# Substitutions in a minibinder against a MarR family regulator

The target is a MarR family transcriptional regulator from Thermofilum pendens.

Target sequence: MMLDSAALLHETVVHISSVLSSLGLPRTSAVILAFLYVAGRPLDCAEISRSTGYSRSSISQAMKHLEAQRLVLRIKHGRRGLYKPSLRLSHLLVELYARTLEGARARLRRLREDVRDDVRLAELEEELGAALRVVGRE

Starting binder sequence: MTENERQLSKALKEVKKVYEEARKNPGMTLAELLEAFVEIMAKYNDLAAATVMILFLEFSKELAKER

Structure prediction before any mutation:
């Protein structure tokens, strides 16, 4: 279903892209992915470029990044690839948050190699582990 | 009025309940808060889920300040 209001499309894309950016996606990737969710159907890079105003090369680079992170799936449709989100938005948001927690834990573990036997750092790592278990990462 | 607004309203009512519970129970952990918010996000549409995640991120920051 094509969206019926350009203003409504814009506000929804801005809203979704803001949370995606808050969870660590680069701005271009966040906007593209938000647009894919709002469009509700697979799109090719030409459609995305026309709709977002980003260059074809920026779209291609962002799409490679998103595909490598398994945040989009490429579907072959003739000679052109179509793209769609790999997950429902709720699950994708949780996945991105989980990746943020994993990154934080990796940094904390490196810090703890230098600041050994700190009780507060150990408690923080336990808390990160518990949160990661909630999202199925441990 | 709209289905989007209805879904958002329901999600926000559930978030309010979790927030009130967290205020009553200062021992609530990040993992417990995350579990509750993830369950709410899974029930509702994309717009509601995005809003619930925004609220989770803001509330978890407030919790971190108390430590």
């Amino acid at each position: 279903m094509m969206l019926d209001s350009a203003a409504l499309l814009h506000e929804t894309v801005v809203h979704i892209s803001s949370v995606l950016s808050s969870l660590g996606l680069p701005r271009t990737s966040a906007v593209i992915l938000a647009f894919l969710y709002v469009a509700g159907r697979p799109l090719d890079c030409a459609e995305i470029s026309r709709s977002t105003g980003y260059s074809r090369s920026s779209i291609s680079q962002a799409m490679k990044h998103l595909e490598a992170q398994r945040l989009v799936l490429r579907i072959k449709h003739g000679r052109r690839g179509l793209y769609k989100p790999s997950l429902r938005l709720s699950h994708l948001l949780v996945e991105l948050y989980a990746r943020t927690l994993e990154g934080a834990r990796a940094r904390l573990r490196r810090l703890r190699e230098d600041v050994r036997d700190d009780v507060r750092l150990a408690e923080l790592e336990e808390e990160l582990g518990a949160a990661l278990r909630v999202v199925g990462r441990e | 009025m709209t289905e989007n607004e209805r879904q958002l309203s329901k999600a926000l009512k559930e978030v309010k309940k979790v927030y009130e519970e967290a205020r009553k129970n200062p021992g609530m952990t990040l993992a417990e808060l995350l579990e509750a918010f993830v369950e709410i996000m899974a029930k509702y549409n994309d717009l509601a889920a995005a809003t619930v995640m925004i609220l989770f991120l803001e509330f978890s920051k407030e919790l971190a300040k108390e430590r």

All structures and binding effects described here come from computation rather than measurement.

## Trial 1

Q: Is the binder substitution F56->M tolerated without loss of affinity?

A: No, predicted affinity falls sharply. In the starting design, F56 on helix 3 rests against target Y97, whereas the methionine variant has no reliably modelled binding position. A flexible chain may be a poor replacement for a flat ring beside this tyrosine. The starting design remains the current lead.

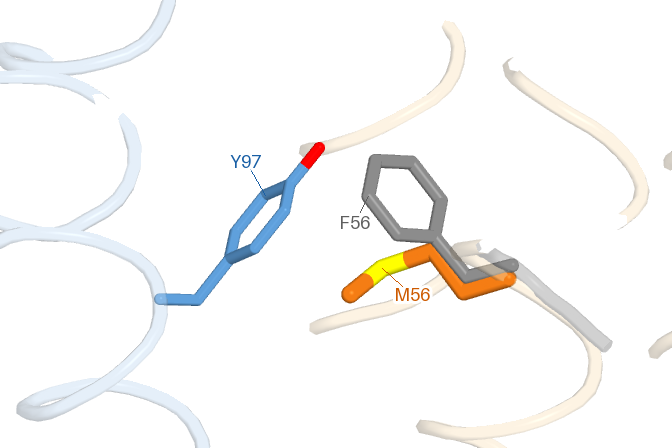
F56->M beside target Y97, with the old side chain in gray, the new one in orange and the target in blue. These views use one predicted model apiece and draw its polar contacts as dashes; some don't hold up in repeat predictions, and the text doesn't count them.

## Trial 2

Q: In your opinion, does F56->Y push the binder's affinity up or down?

A: Down, according to the prediction. Tyrosine keeps the contact with target Y97 and adds a hydrogen bond to it, but binder L30 loses touch with target E127. Accommodating the hydroxyl may cost more than the new bond returns, and F56 stays.

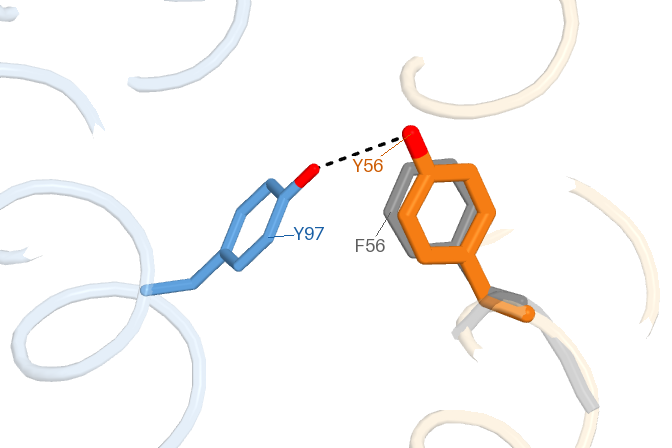
F56->Y, shown with target Y97.

## Trial 3

Q: What's the likely effect of A49->Y in the binder?

A: Likely a large loss in computed binding. A49 on helix 3 lies against target S90, and with tyrosine there the binder cannot be placed with confidence. A spot that suits a methyl group probably lacks room for a ring, so the substitution is dropped.

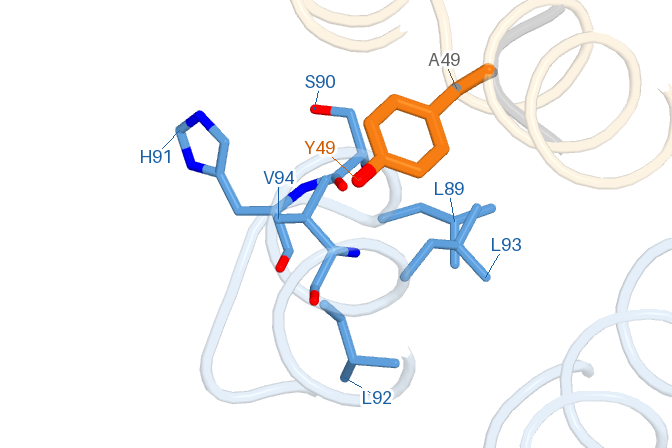
A49->Y laid onto the earlier design's pose, with target L89, S90, H91, L92, L93 and V94.

## Trial 4

Q: Does E35->K reduce the binder's affinity for the target?

A: No, predicted affinity increases. This helix 2 position touches target V134 both before and after, so the contacts do not explain the gain. Removing a negative charge may help, though no new salt bridge appears. The K35 design becomes the current lead.

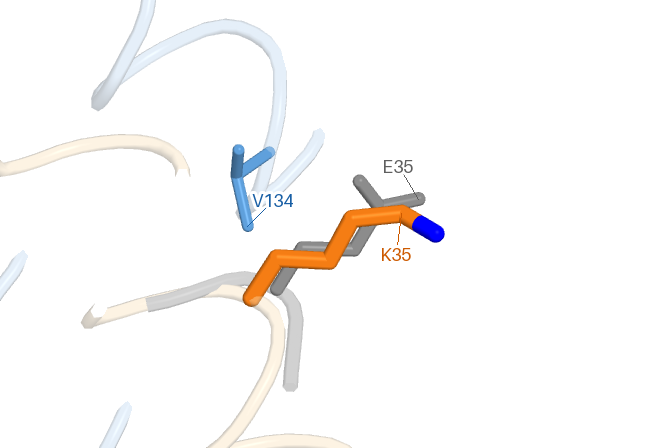
E35->K next to target V134.

## Trial 5

Q: How would you describe the impact of the binder's D46->Y on binding?

A: Strongly negative, the prediction suggests. D46 on helix 3 contacts target L89, while the tyrosine variant yields no trustworthy model of the complex. The site may need a short, charged side chain that a bulky neutral ring cannot imitate. D46 is retained.

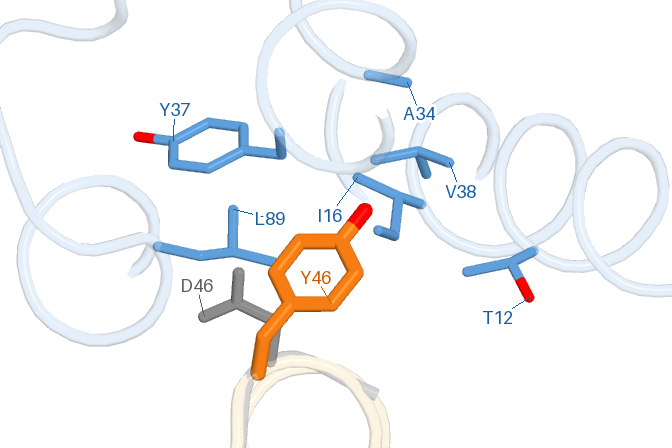
D46->Y laid onto the earlier design's pose, with target T12, I16, A34, Y37, V38 and L89.

## Trial 6

Q: Is A49->E an upgrade over the current lead for binding?

A: No, it's a steep predicted downgrade. Binder A49 sits by target S90, and glutamate leaves the bound arrangement uncertain. Since an aromatic and an acidic replacement both fare badly, size is a plausible common cause, perhaps compounded here by burying a charge. Alanine stays.

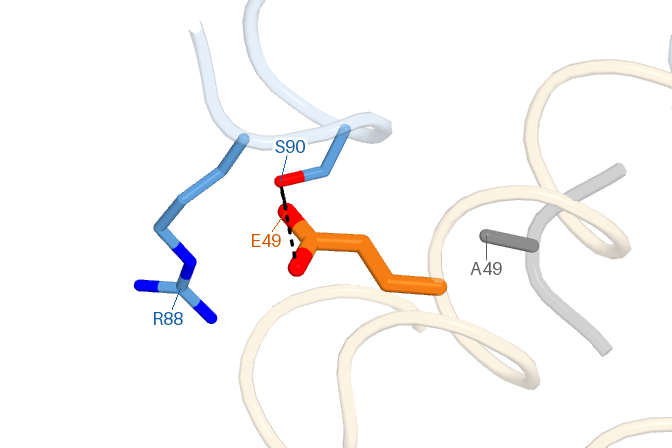
A49->E, shown with target R88 and S90.

## Trial 7

Q: Does the binder tolerate K35->V without loss of affinity?

A: No, much of the predicted affinity is lost. K35 leans on target V134, but the valine variant has no dependable docked position, despite offering a hydrophobic partner. Valine branches close to the backbone and may unsettle helix 2. The current lead keeps K35.

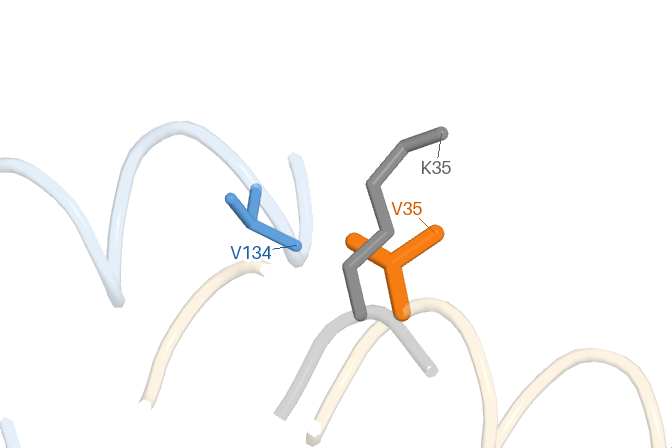
K35->V beside target V134.

## Trial 8

Q: Would you say L57->F pushes the binder's affinity up or down?

A: Neither direction, it seems from the prediction. L57 on helix 3 touches target L23 and Y97, and phenylalanine reaches target V19 and L93 as well. Binder D46 also gains contact with target R88 and hydrogen bonds to the backbone of target L89 and S90.

However, binder L30, V38 and M41 lose their respective contacts with target A131, V94 and S90. The gains and losses may cancel, and L57 is kept.

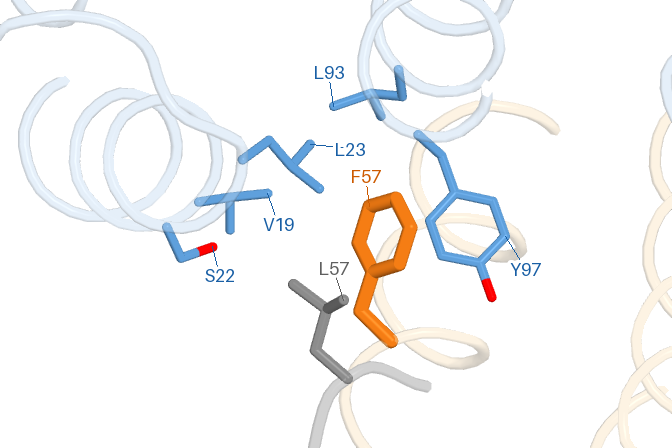
L57->F among target V19, S22, L23, L93 and Y97.

## Trial 9

Q: What's the likely effect of the binder substitution L30->F?

A: Likely no real change in modelled binding. L30 on helix 2 meets target E127 and A131. Phenylalanine keeps both, reaches target Y97 and adds a backbone hydrogen bond to E127, while binder M53 picks up target L23. There appears to be room for a ring but little benefit from one, so L30 remains.

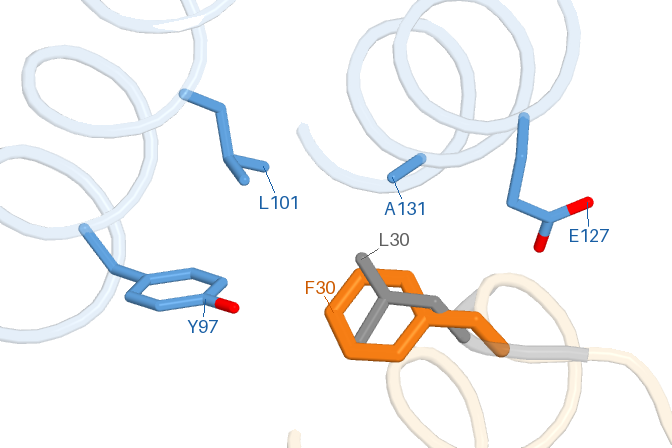
L30->F with target Y97, L101, E127 and A131.

## Trial 10

Q: Does G27->E reduce the binder's affinity for the target?

A: No, computed affinity seems steady. Position 27 lies in a binder loop, where neither residue makes lasting contact with the target, which probably explains the indifference. Binder M41 loses its contact with target V94 at no evident cost. The substitution is not carried forward.

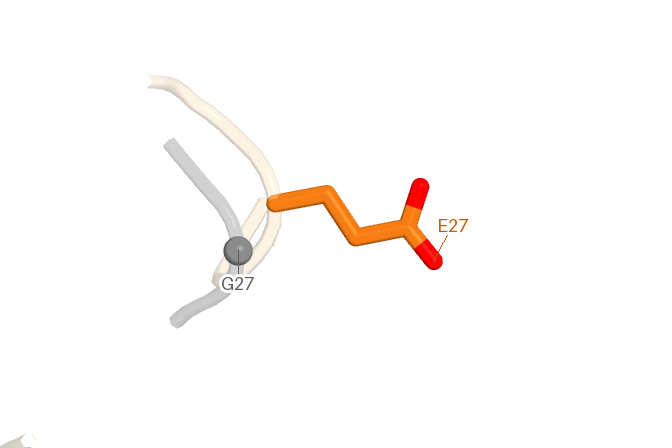
G27->E, with no target residue close enough to be drawn.

## Trial 11

Q: How would you describe the impact of A50->V on binding?

A: Negative, going by the prediction. Binder A50 on helix 3 only grazes target H15, I16, V19, L89 and L93. Valine makes firmer contact with V19 and L89, but binder T51 loses its hydrogen bond to target H15 and binder M53 parts from V19. The branched side chain may wedge its neighbours away from the target, and A50 stays.

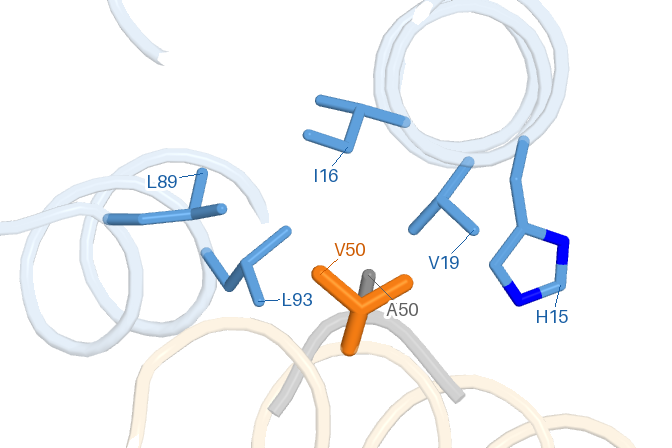
A50->V among target H15, I16, V19, L89 and L93.

## Trial 12

Q: Is F56->A an upgrade over the current lead for binding?

A: No, it's expected to be a major downgrade. Alanine removes the ring that binder F56 sets against target Y97, and no convincing bound arrangement emerges. Together with the methionine and tyrosine results, this suggests that the position needs a nonpolar aromatic side chain. F56 is retained.

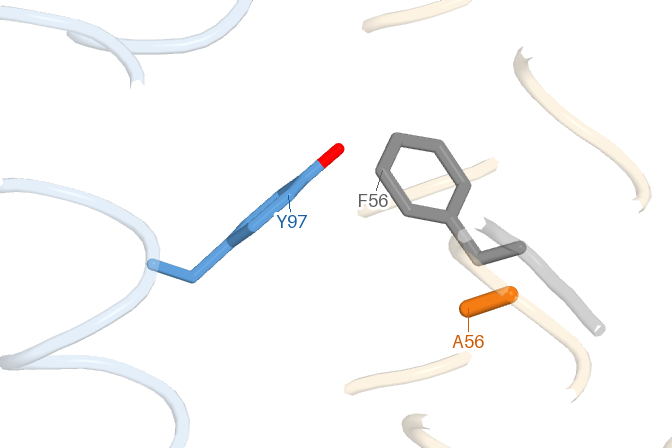
F56->A next to target Y97.

## Trial 13

Q: Is M53->F tolerated in the binder without loss of affinity?

A: Yes, and predicted affinity even improves. M53 on helix 3 touches target V19 and L93. Phenylalanine gives up V19, keeps L93 and adds target V94 and Y97, a hydrophobic patch that plausibly suits a rigid ring.

Binder D46 gains contact with target R88 and hydrogen bonds to the backbone of target L89 and S90, while binder L30, V38 and M41 let go of target A131, V94 and S90, respectively. The same shifts accompany L57->F without a predicted gain, which points to the fit of F53 itself as the likelier cause. This design, carrying K35 and F53, becomes the current lead.

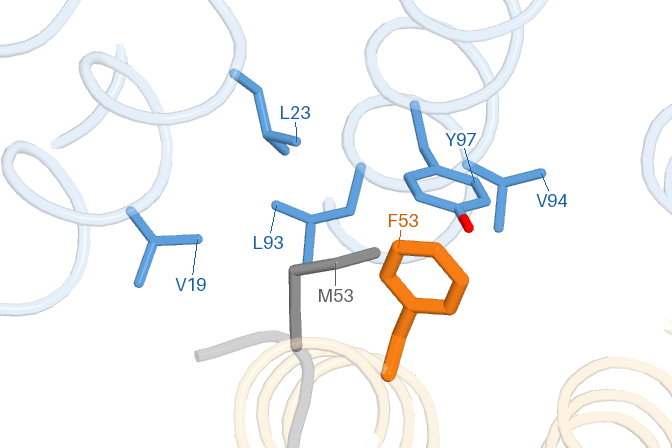
M53->F with target V19, L23, L93, V94 and Y97.

## Trial 14

Q: In your view, does K35->S push the binder's affinity up or down?

A: Neither, as far as the prediction shows. Serine touches target V134 just as lysine does, so a long, positive side chain seems unnecessary. The earlier gain may owe more to removing glutamate, although valine shows that not every replacement will do. K35 stays.

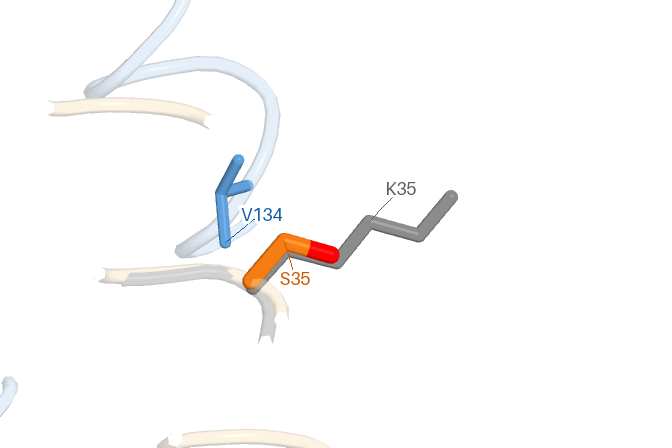
K35->S beside target V134.

## Trial 15

Q: What's the likely effect of D46->Q?

A: Likely a large loss in predicted binding. In the current lead, binder D46 lies against target R88 and forms a salt bridge with it. It also hydrogen bonds to the backbone of target L89 and S90 and to the S90 side chain. Glutamine keeps only the simple contact with R88, probably because it is neutral and too long for this network. D46 is kept.

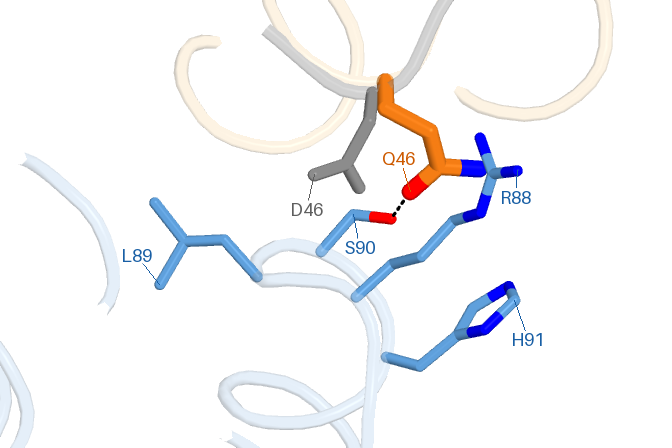
D46->Q with target R88, L89, S90 and H91.

## Trial 16

Q: Does A31->F reduce the binder's affinity for the target?

A: Yes, computed affinity drops steeply. A31 on helix 2 rests on target A130, and phenylalanine touches both A130 and target A131. The contacts alone do not explain the loss, but a large ring may keep the two helices from sitting close together. The substitution is discarded.

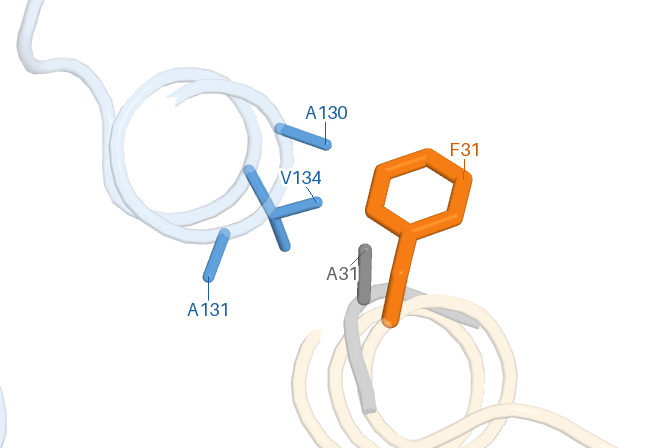
A31->F beside target A130, A131 and V134.

## The final design

The best design overall carries E35->K + M53->F. It is predicted to bind far better than the starting design, and its interface is modelled with confidence.

Final binder sequence: MTENERQLSKALKEVKKVYEEARKNPGMTLAELLKAFVEIMAKYNDLAAATVFILFLEFSKELAKER

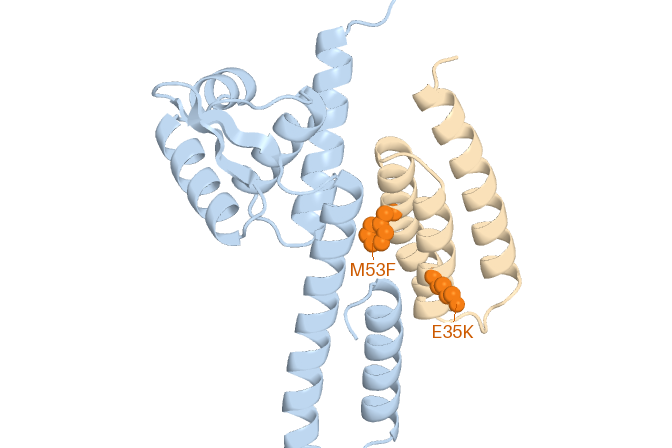
The whole final complex, with the target in pale blue, the binder in pale orange and the substituted side chains K35 and F53 as orange spheres.

## What this target wants from a binder

The predictions favor a mostly hydrophobic face built from two binder helices. On helix 3, F53, F56 and L57 gather around target Y97, while I54 covers target V19 and L93. Phenylalanine is the best residue tried at binder positions 53 and 56, and position 57 accepts leucine or phenylalanine.

On helix 2, binder L34 touches target Y97, A131, V134 and V135, though no trial tests it. Binder position 30 takes leucine or phenylalanine, and position 35 favors lysine or serine over glutamate or valine. The main polar anchor is binder D46, whose short, acidic side chain appears well matched to target R88, L89 and S90.

The predictions also favor keeping alanine at binder positions 31, 49 and 50. They argue against adding bulk there, removing the ring of F56 or replacing D46, and they show that an extra contact or hydrogen bond need not improve computed binding.